Interviewer: What chemical problem does this site pose?

Designer: The target, an LprI family lysozyme inhibitor from Plasticicumulans, presents a largely helical surface with acidic side chains beside methionine and leucine. A binder must accommodate charges that like water and hydrocarbon that prefers burial. Every structure and binding outcome here is computed, not measured.

Interviewer: The target sequence is: MQPIPGCLLDFELAPHRSIVDTDHFDCLPWPLPDCIGLRARPPCIRSCVDMLPYWIALVLTLTAAAASAADPCRDPQTQAEMTRCAGEDYARADRELNAIYAQVRTALPEAERERLKLAQRAWIASRDADCELEPYGARGGSMEPMLMAACKADRTTQRTKWLKSLVEEGAR

The starting nanobody is: EVQLVESGGGLVQAGESLRLSCAASGSTSSITEMGWYRQPPGKQREGVAAIKSNGRKFYAESVKGRFAISKANAKNTVYLQMNSLRPEDTAVYYCKVRTDDGLYWGQGTQVTVSS

Predicted complex (target, then binder):
């Protein structure tokens, strides 16, 4: 009947499962045990013994997180890693371009913003087509996507420099 | 404009090593990538390895673990260390450089691996 407080699944699905689950610390997800000492079971005492596996799991998760903080793109070992890292370089260049585009748009006279938009759209299409063509010597192999992403990153960085020059030259 | 001078090719036996060099000169401050391509006899040119100005390296799967690309920034020179060479590595090897204003190619250096 009334129920171990905080063991209702609906509360755990509610907006907040919170640290206040400490009010229900004896309700850890173990196979249907009641920690209330009304039964001959060893309720809370067994919980203390069971904490050792929890600490080991916590330590393992902390060490895994620390290991995953290392930069795998410093020396990627597989073709998939090389491709992912090249994609990250492109994503970084793309974010910088978008930030600079927004600044340039604001700095230009309002009458020129449509020309800027059209120029940018044409450039994106040209970049994507050129970078699809350029690595033709790697077509069909695992190096192709790496080179395509690297091409896009380089072209995107070059475009960002050009956009900056529109306003650094005192665009009037 | 960039000029490329390749060196280090030659004839070797299978299992041996070679080191290719490519020195870039001229307007080199805008170089963003340097690399190596090869054209085997009767085949289309194919990518081998590349190194970006940020130090990122790329390899074809067929050479990963056997070839190593590196660069000497002070000399604007890219190297290809080719270990455990096989007859299938026989090709004309071309240096490629990407700059802000285009791609540049070397004249090619012959590598021949005899069985």
């Amino acid at each position: 009947m009334q129920p171990i407080p905080g063991c209702l699944l609906d509360f755990e699905l509610a907006p907040h499962r919170s640290i206040v689950d400490t009010d229900h610390f004896d309700c850890l997800p173990w196979p249907l045990p009641d920690c209330i000492g009304l039964r001959a079971r060893p309720p809370c005492i067994r919980s203390c013994v069971d904490m050792l596996p929890y600490w080991i799991a916590l330590v393992l998760t902390l060490t895994a997180a620390a290991a995953s903080a290392a930069d795998p793109c410093r020396d990627p070992q597989t073709q998939a890693e090389m491709t992912r890292c090249a994609g990250e370089d492109y994503a970084r260049a793309d974010r910088e371009l978008n930030a600079i585009y927004a600044q340039v748009r604001t700095a230009l006279p309002e009458a020129e913003r449509e020309r800027l938009k059209l120029a940018q759209r044409a450039w994106i299409a040209s970049r994507d087509a050129d970078c699809e063509l350029e690595p033709y010597g790697a077509r069909g192999g695992s190096m192709e996507p790496m080179l395509m992403a690297a091409c896009k990153a380089d072209r995107t960085t070059q475009r960002t420099k050009w956009l900056k020059s529109l306003v650094e030259e005192g665009a009037r | 404009e960039v000029q490329l001078v390749e060196s280090g090719g030659g004839l070797v036996q299978a299992g041996e090593s070679l080191r290719l060099s490519c020195a870039a000169s001229g307007s080199t401050s805008s170089i963003t990538e340097m690399g190596w391509y090869r054209q085997p006899p009767g085949k289309q040119r194919e990518g081998v390895a590349a190194i970006k100005s940020n130090g990122r390296k790329f390899y074809a799967e067929s050479v990963k673990g056997r070839f190593a690309i590196s660069k000497a920034n002070a000399k604007n020179t890219v190297y290809l260390q080719m270990n455990s060479l096989r007859p299938e590595d026989t090709a004309v090897y071309y240096c490629k450089v990407r700059t802000d204003d285009g791609l540049y190619w070397g004249q090619g250096t012959q590598v021949t691996v005899s069985s």

Numbering runs sequentially along each chain, without an antibody scheme. Each round edits the best binder so far, the template, and is compared with it.

We begin with A50Y and R98G. Ala50 grazes target Met143 and Leu147, while Arg98 in CDR3 forms salt bridges with target Glu134 and Asp154. What is the expected outcome?

Designer: Predicted binding is greatly diminished, with no reliable complex. Glycine cannot pair with those acids, and tyrosine may crowd the interface. Either could be responsible.

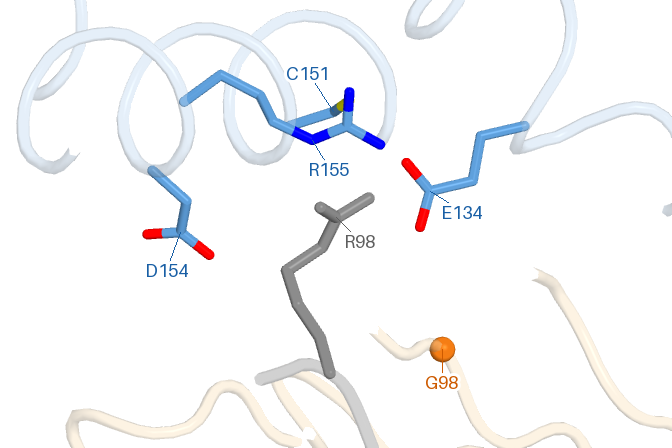
R98G near target Glu134 and Asp154, with old side chains gray, new ones orange and target residues blue. Only one of the repeated predictions is pictured each time, with dashes for its possible hydrogen bonds; the text counts only contacts that most of the models share.

Interviewer: Next come T32E in CDR1 and K52R in CDR2. Thr32 hydrogen-bonds to target Asp154; Lys52 pairs with that acid and rests on Ala150. Suppose I say these edits impair recognition. True?

Designer: Not true; predicted recognition improves, and both enter the template. Arg52 keeps lysine's contacts and also reaches target Asp89, plausibly because its broad guanidinium group can span two acids. Glu32 hydrogen-bonds to target Gln158 but puts negative charge near Asp154. Their contributions cannot be separated.

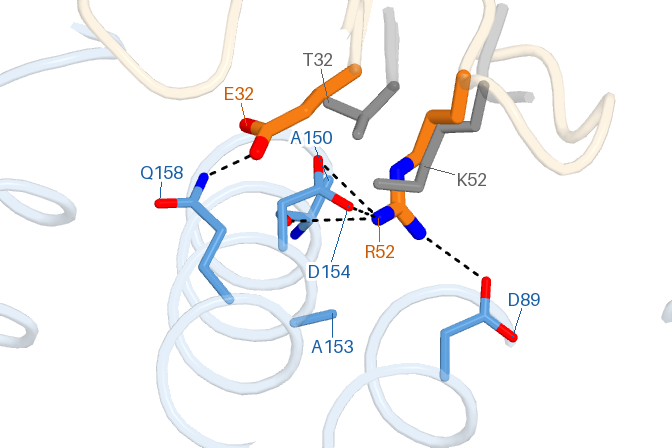
K52R and T32E with target Asp89, Asp154 and Gln158.

Interviewer: Do Y59R and D100T favor or disfavor binding? Tyr59's backbone bonds to target Gln79, and Asp100 lies against target Gln158.

Designer: Neither, by prediction, so the template stays. Arg59 keeps the backbone bond and adds target Asp75, Pro76 and Met82, while Thr100 still touches Gln158. Binder Arg56 and Lys64 lose some packing, perhaps offsetting the gains.

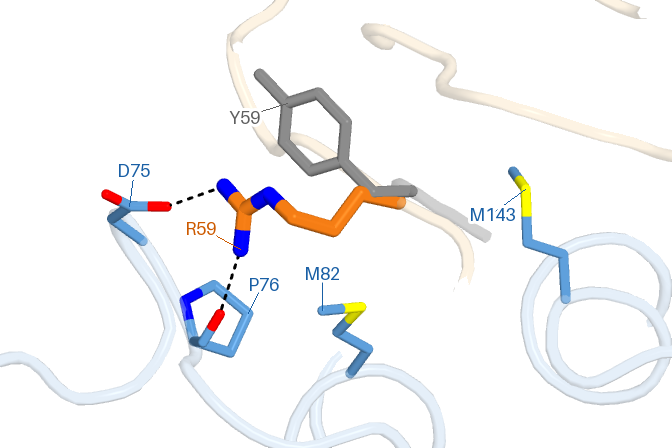
Y59R with target Asp75, Pro76 and Met82.

Interviewer: Should I expect R52W, R56D and Y59W to change binding? Arg52 bridges target Asp89 and Asp154, Arg56 also pairs with Asp89, and Tyr59 bonds to Gln79.

Designer: Expect a change, much for the worse, with no dependable pose. Removing both positive partners of Asp89 and putting an acid nearby is a likely cause, though tryptophan's bulk may contribute.

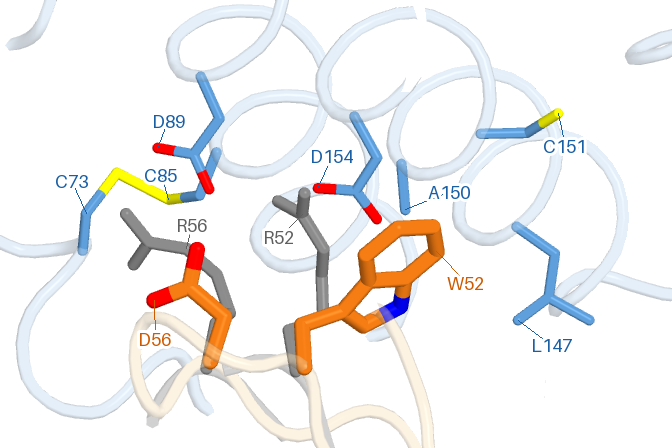
R52W and R56D laid onto the template's pose, near target Asp89 and Asp154.

Interviewer: What is expected of F58G and Y59K? Phe58 in CDR2 covers target Ala86, Met146, Leu147 and Ala150, next to Tyr59's bond with Gln79.

Designer: Binding is expected to diminish. Gly58 only brushes the target's methionines, and Lys59 touches Met82 but loses the Gln79 bond. Leaving the nonpolar patch uncovered may explain much of the decline.

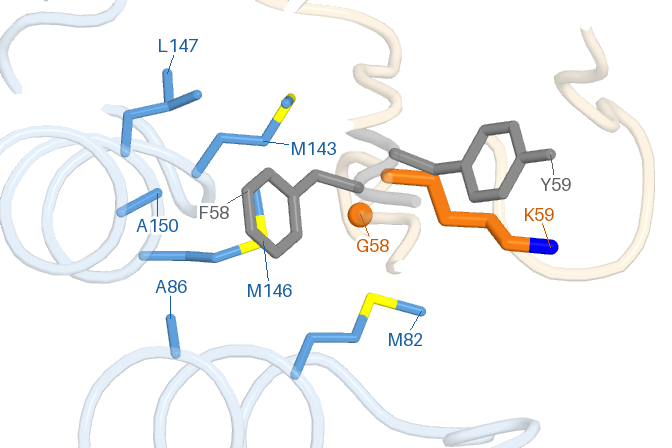
F58G and Y59K with target Met82, Met146, Leu147 and Ala150.

Interviewer: Take those positions again with F58M and Y59F, plus L103I, where leucine leans on target Glu134. Would it be true to say recognition suffers?

Designer: No, it is predicted to improve, and all three edits are kept. Met58 covers target Met146, Leu147 and Ala150, so a flexible nonpolar chain apparently serves in place of a ring. Phe59 retains the Gln79 bond and adds Met82, while Ile103 still meets Glu134. Better nonpolar fit may outweigh Glu32 losing its Gln158 bond, but no edit earns sole credit.

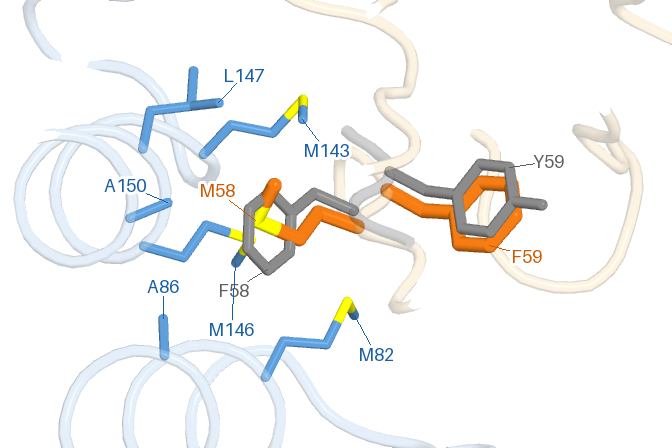
F58M and Y59F with target Met82, Met146, Leu147 and Ala150.

Interviewer: Comment on R52E with N54D. Arg52 spans target Asp89 and Asp154, and Asn54 hydrogen-bonds to Asp89.

Designer: They strongly disfavor predicted binding, and no convincing complex forms. Both put negative charge opposite target acids, so repulsion is the natural inference.

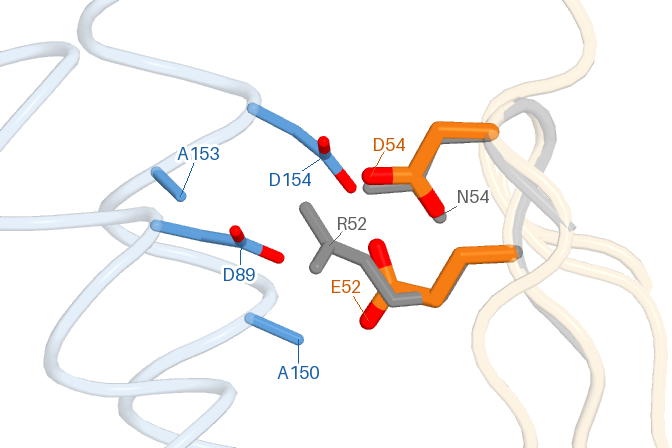
R52E and N54D laid onto the template's pose, near target Asp89 and Asp154.

Interviewer: Would R52Y, M58L and R98Y leave binding intact? Both arginines pair with target acids, sharing Asp154, and Met58 covers the nonpolar patch.

Designer: Predicted binding falls steeply, and the pose becomes uncertain. Tyrosines cannot form the salt bridges, which probably matters most. This says little about leucine alone.

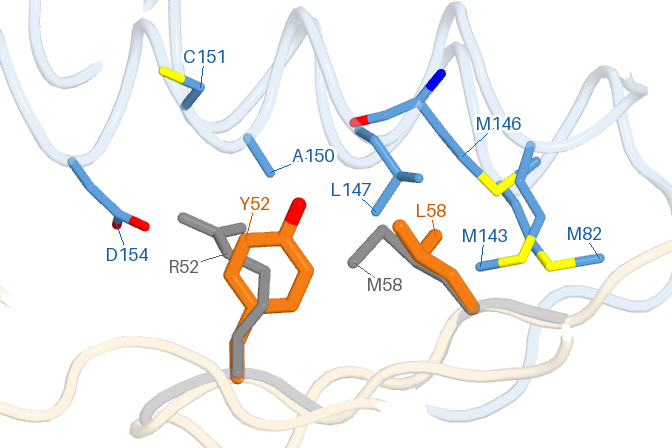
M58L and R52Y laid onto the template's pose, near target Met146, Leu147 and Asp154.

Interviewer: What outcome is expected for R52H, N54R and D100K? The present residues hold target Asp89 and Asp154, Asp89 again, and Gln158, respectively.

Designer: Modelled binding is far weaker. None of the new residues keeps a stable target contact, and Met58 leaves target Ala150. Added positive charge elsewhere apparently cannot replace a well-placed Arg52.

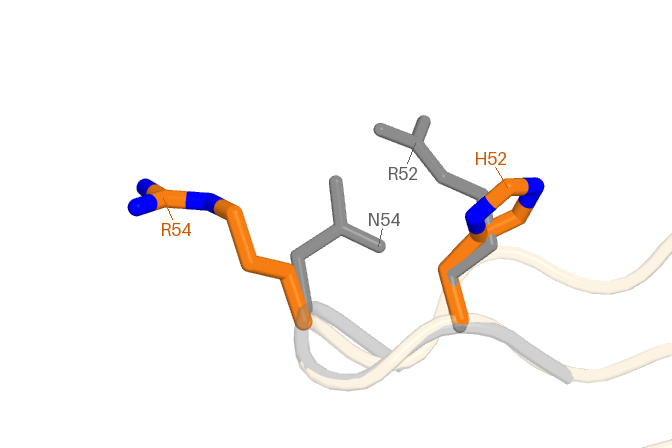
R52H and N54R, with the earlier binder laid onto the new pose and no target residue near enough to draw.

Interviewer: Now K96H, R98H and I103H, all in CDR3. Lys96 and Arg98 form salt bridges with target Glu134, which Ile103 also touches. True or false: recognition is impaired?

Designer: True, severely so in the prediction, which finds no trustworthy pose. Histidine is shorter than lysine or arginine and mostly uncharged at neutral pH, so Glu134 probably loses its charged partners.

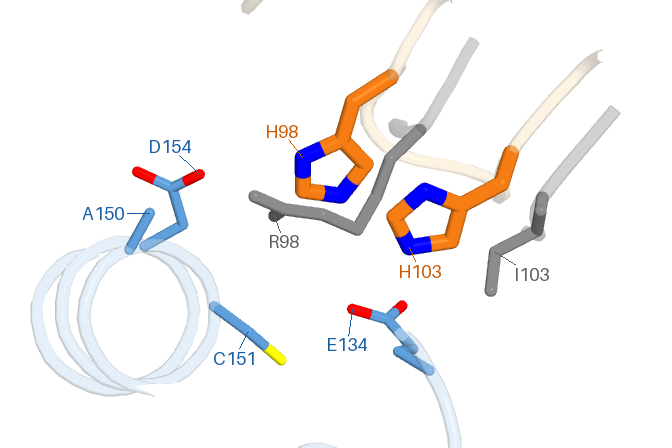
R98H and I103H with target Glu134 and Asp154.

Interviewer: Do R52Y, K96N and R98Y help or hinder? Together, the current residues pair with target Asp89, Glu134 and Asp154.

Designer: They greatly hinder predicted binding, leaving the placement unresolved. The replacements can hydrogen-bond, but that seems a poor substitute for charge here.

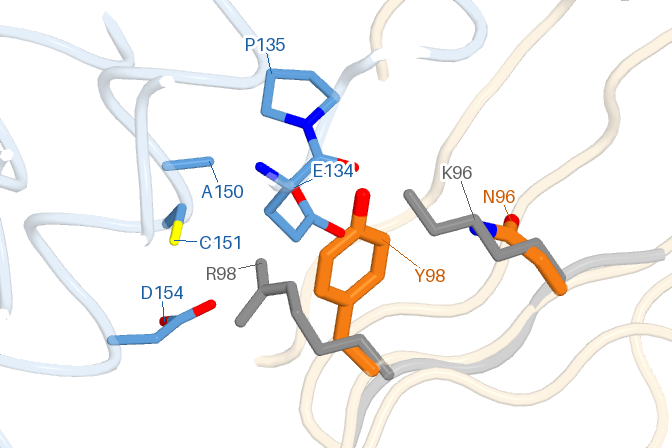
R98Y and K96N laid onto the template's pose, near target Glu134 and Asp154.

Interviewer: Should K96R with R98L preserve binding or change it? Lys96 pairs with target Glu134; Arg98 joins Glu134 and Asp154 and lies against Cys151.

Designer: Expect a large change for the worse, without a credible pose. Position 96 stays positive, so suspicion falls on leucine, which cannot bridge acids.

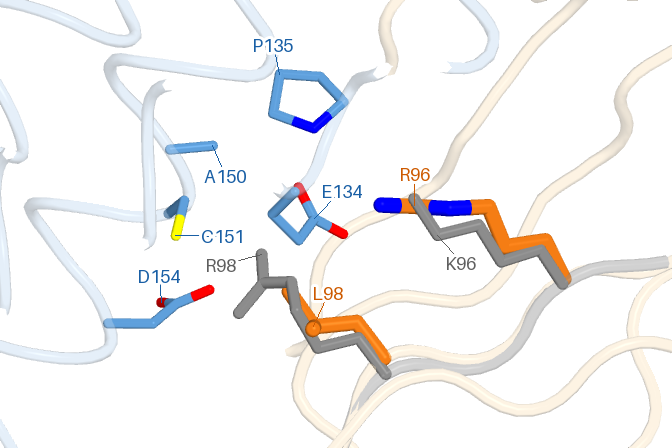
R98L and K96R laid onto the template's pose, near target Glu134, Cys151 and Asp154.

Interviewer: What about R56K, F59M and R98Y? Arg56 pairs with target Asp89, Phe59 meets Gln79 and Met82, and Arg98 holds Glu134 and Asp154.

Designer: Binding is predicted to fall sharply, with no settled complex. The first two edits preserve charge and nonpolar character, respectively, making the loss of Arg98 the likeliest cause.

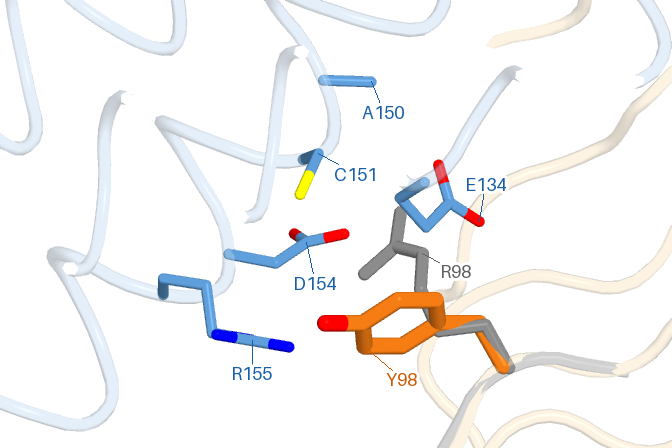
R98Y laid onto the template's pose, near target Glu134 and Asp154.

Interviewer: Suppose I claim that F59Y and K96P impair recognition. Phe59 contacts target Gln79 and Met82, and Lys96 pairs with Glu134. Is that true?

Designer: True; predicted recognition drops heavily and no firm pose emerges. Earlier templates accommodate Tyr59, which points to proline. It removes a charge and may distort the base of CDR3.

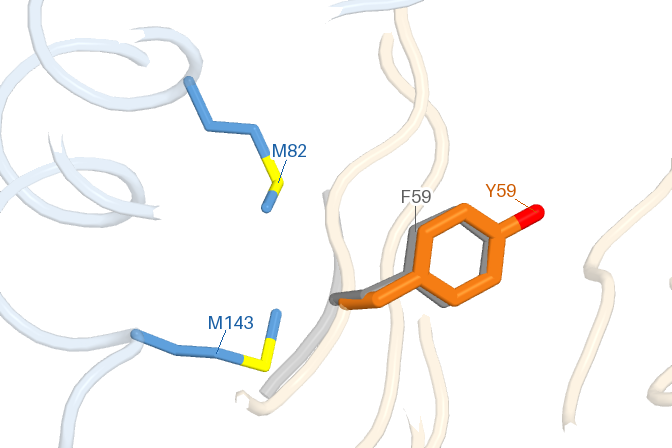
F59Y laid onto the template's pose, near target Met82 and Met143.

Interviewer: Do T28I, T99S and D100E favor or disfavor binding? Neither threonine has a lasting target contact, and Asp100 rests on target Gln158.

Designer: They favor it in the prediction, and all are kept. Ile28 and Ser99 make no persistent target contact, and Glu100 still meets Gln158, so the contacts don't explain the gain.

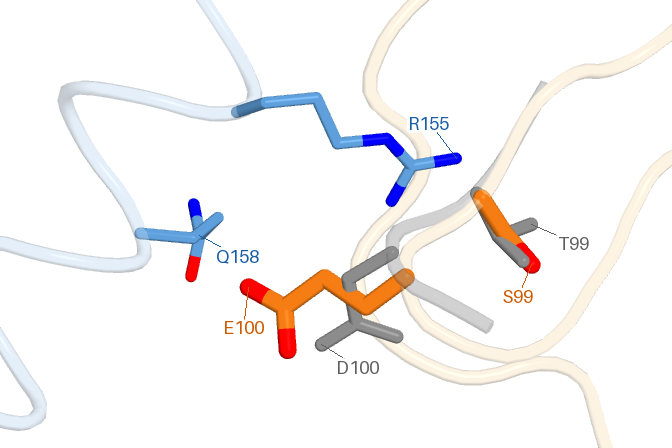
D100E and T99S with target Arg155 and Gln158.

Interviewer: Which design is best overall?

Designer: That one, carrying T28I, T32E, K52R, F58M, Y59F, T99S, D100E and L103I. It is predicted to bind far better than the start, with a confidently modelled interface.

Its sequence is: EVQLVESGGGLVQAGESLRLSCAASGSISSIEEMGWYRQPPGKQREGVAAIRSNGRKMFAESVKGRFAISKANAKNTVYLQMNSLRPEDTAVYYCKVRSEDGIYWGQGTQVTVSS

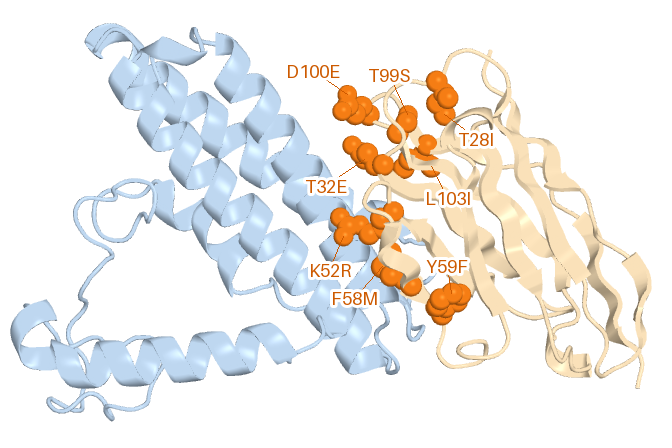
The final complex, with the target pale blue, the binder pale orange and side chains that differ from the start as orange spheres.

Interviewer: What does this target want from a binder?

Designer: The predictions favor long, positive side chains facing its acids: Arg52 between target Asp89 and Asp154, Arg56 beside Asp89, Lys96 at Glu134, and Arg98 between Glu134 and Asp154. Binder Asn54 adds a neutral hydrogen bond to Asp89. They also favor nonpolar cover, with Met58 over target Met146, Leu147 and Ala150, and Phe59 against Met82 while its backbone bonds to Gln79.

They disfavor acids facing Asp89, glycine at 58, proline at 96, and uncharged replacements at 52 or 98. Because every edit comes with others, these preferences remain inferences from combinations.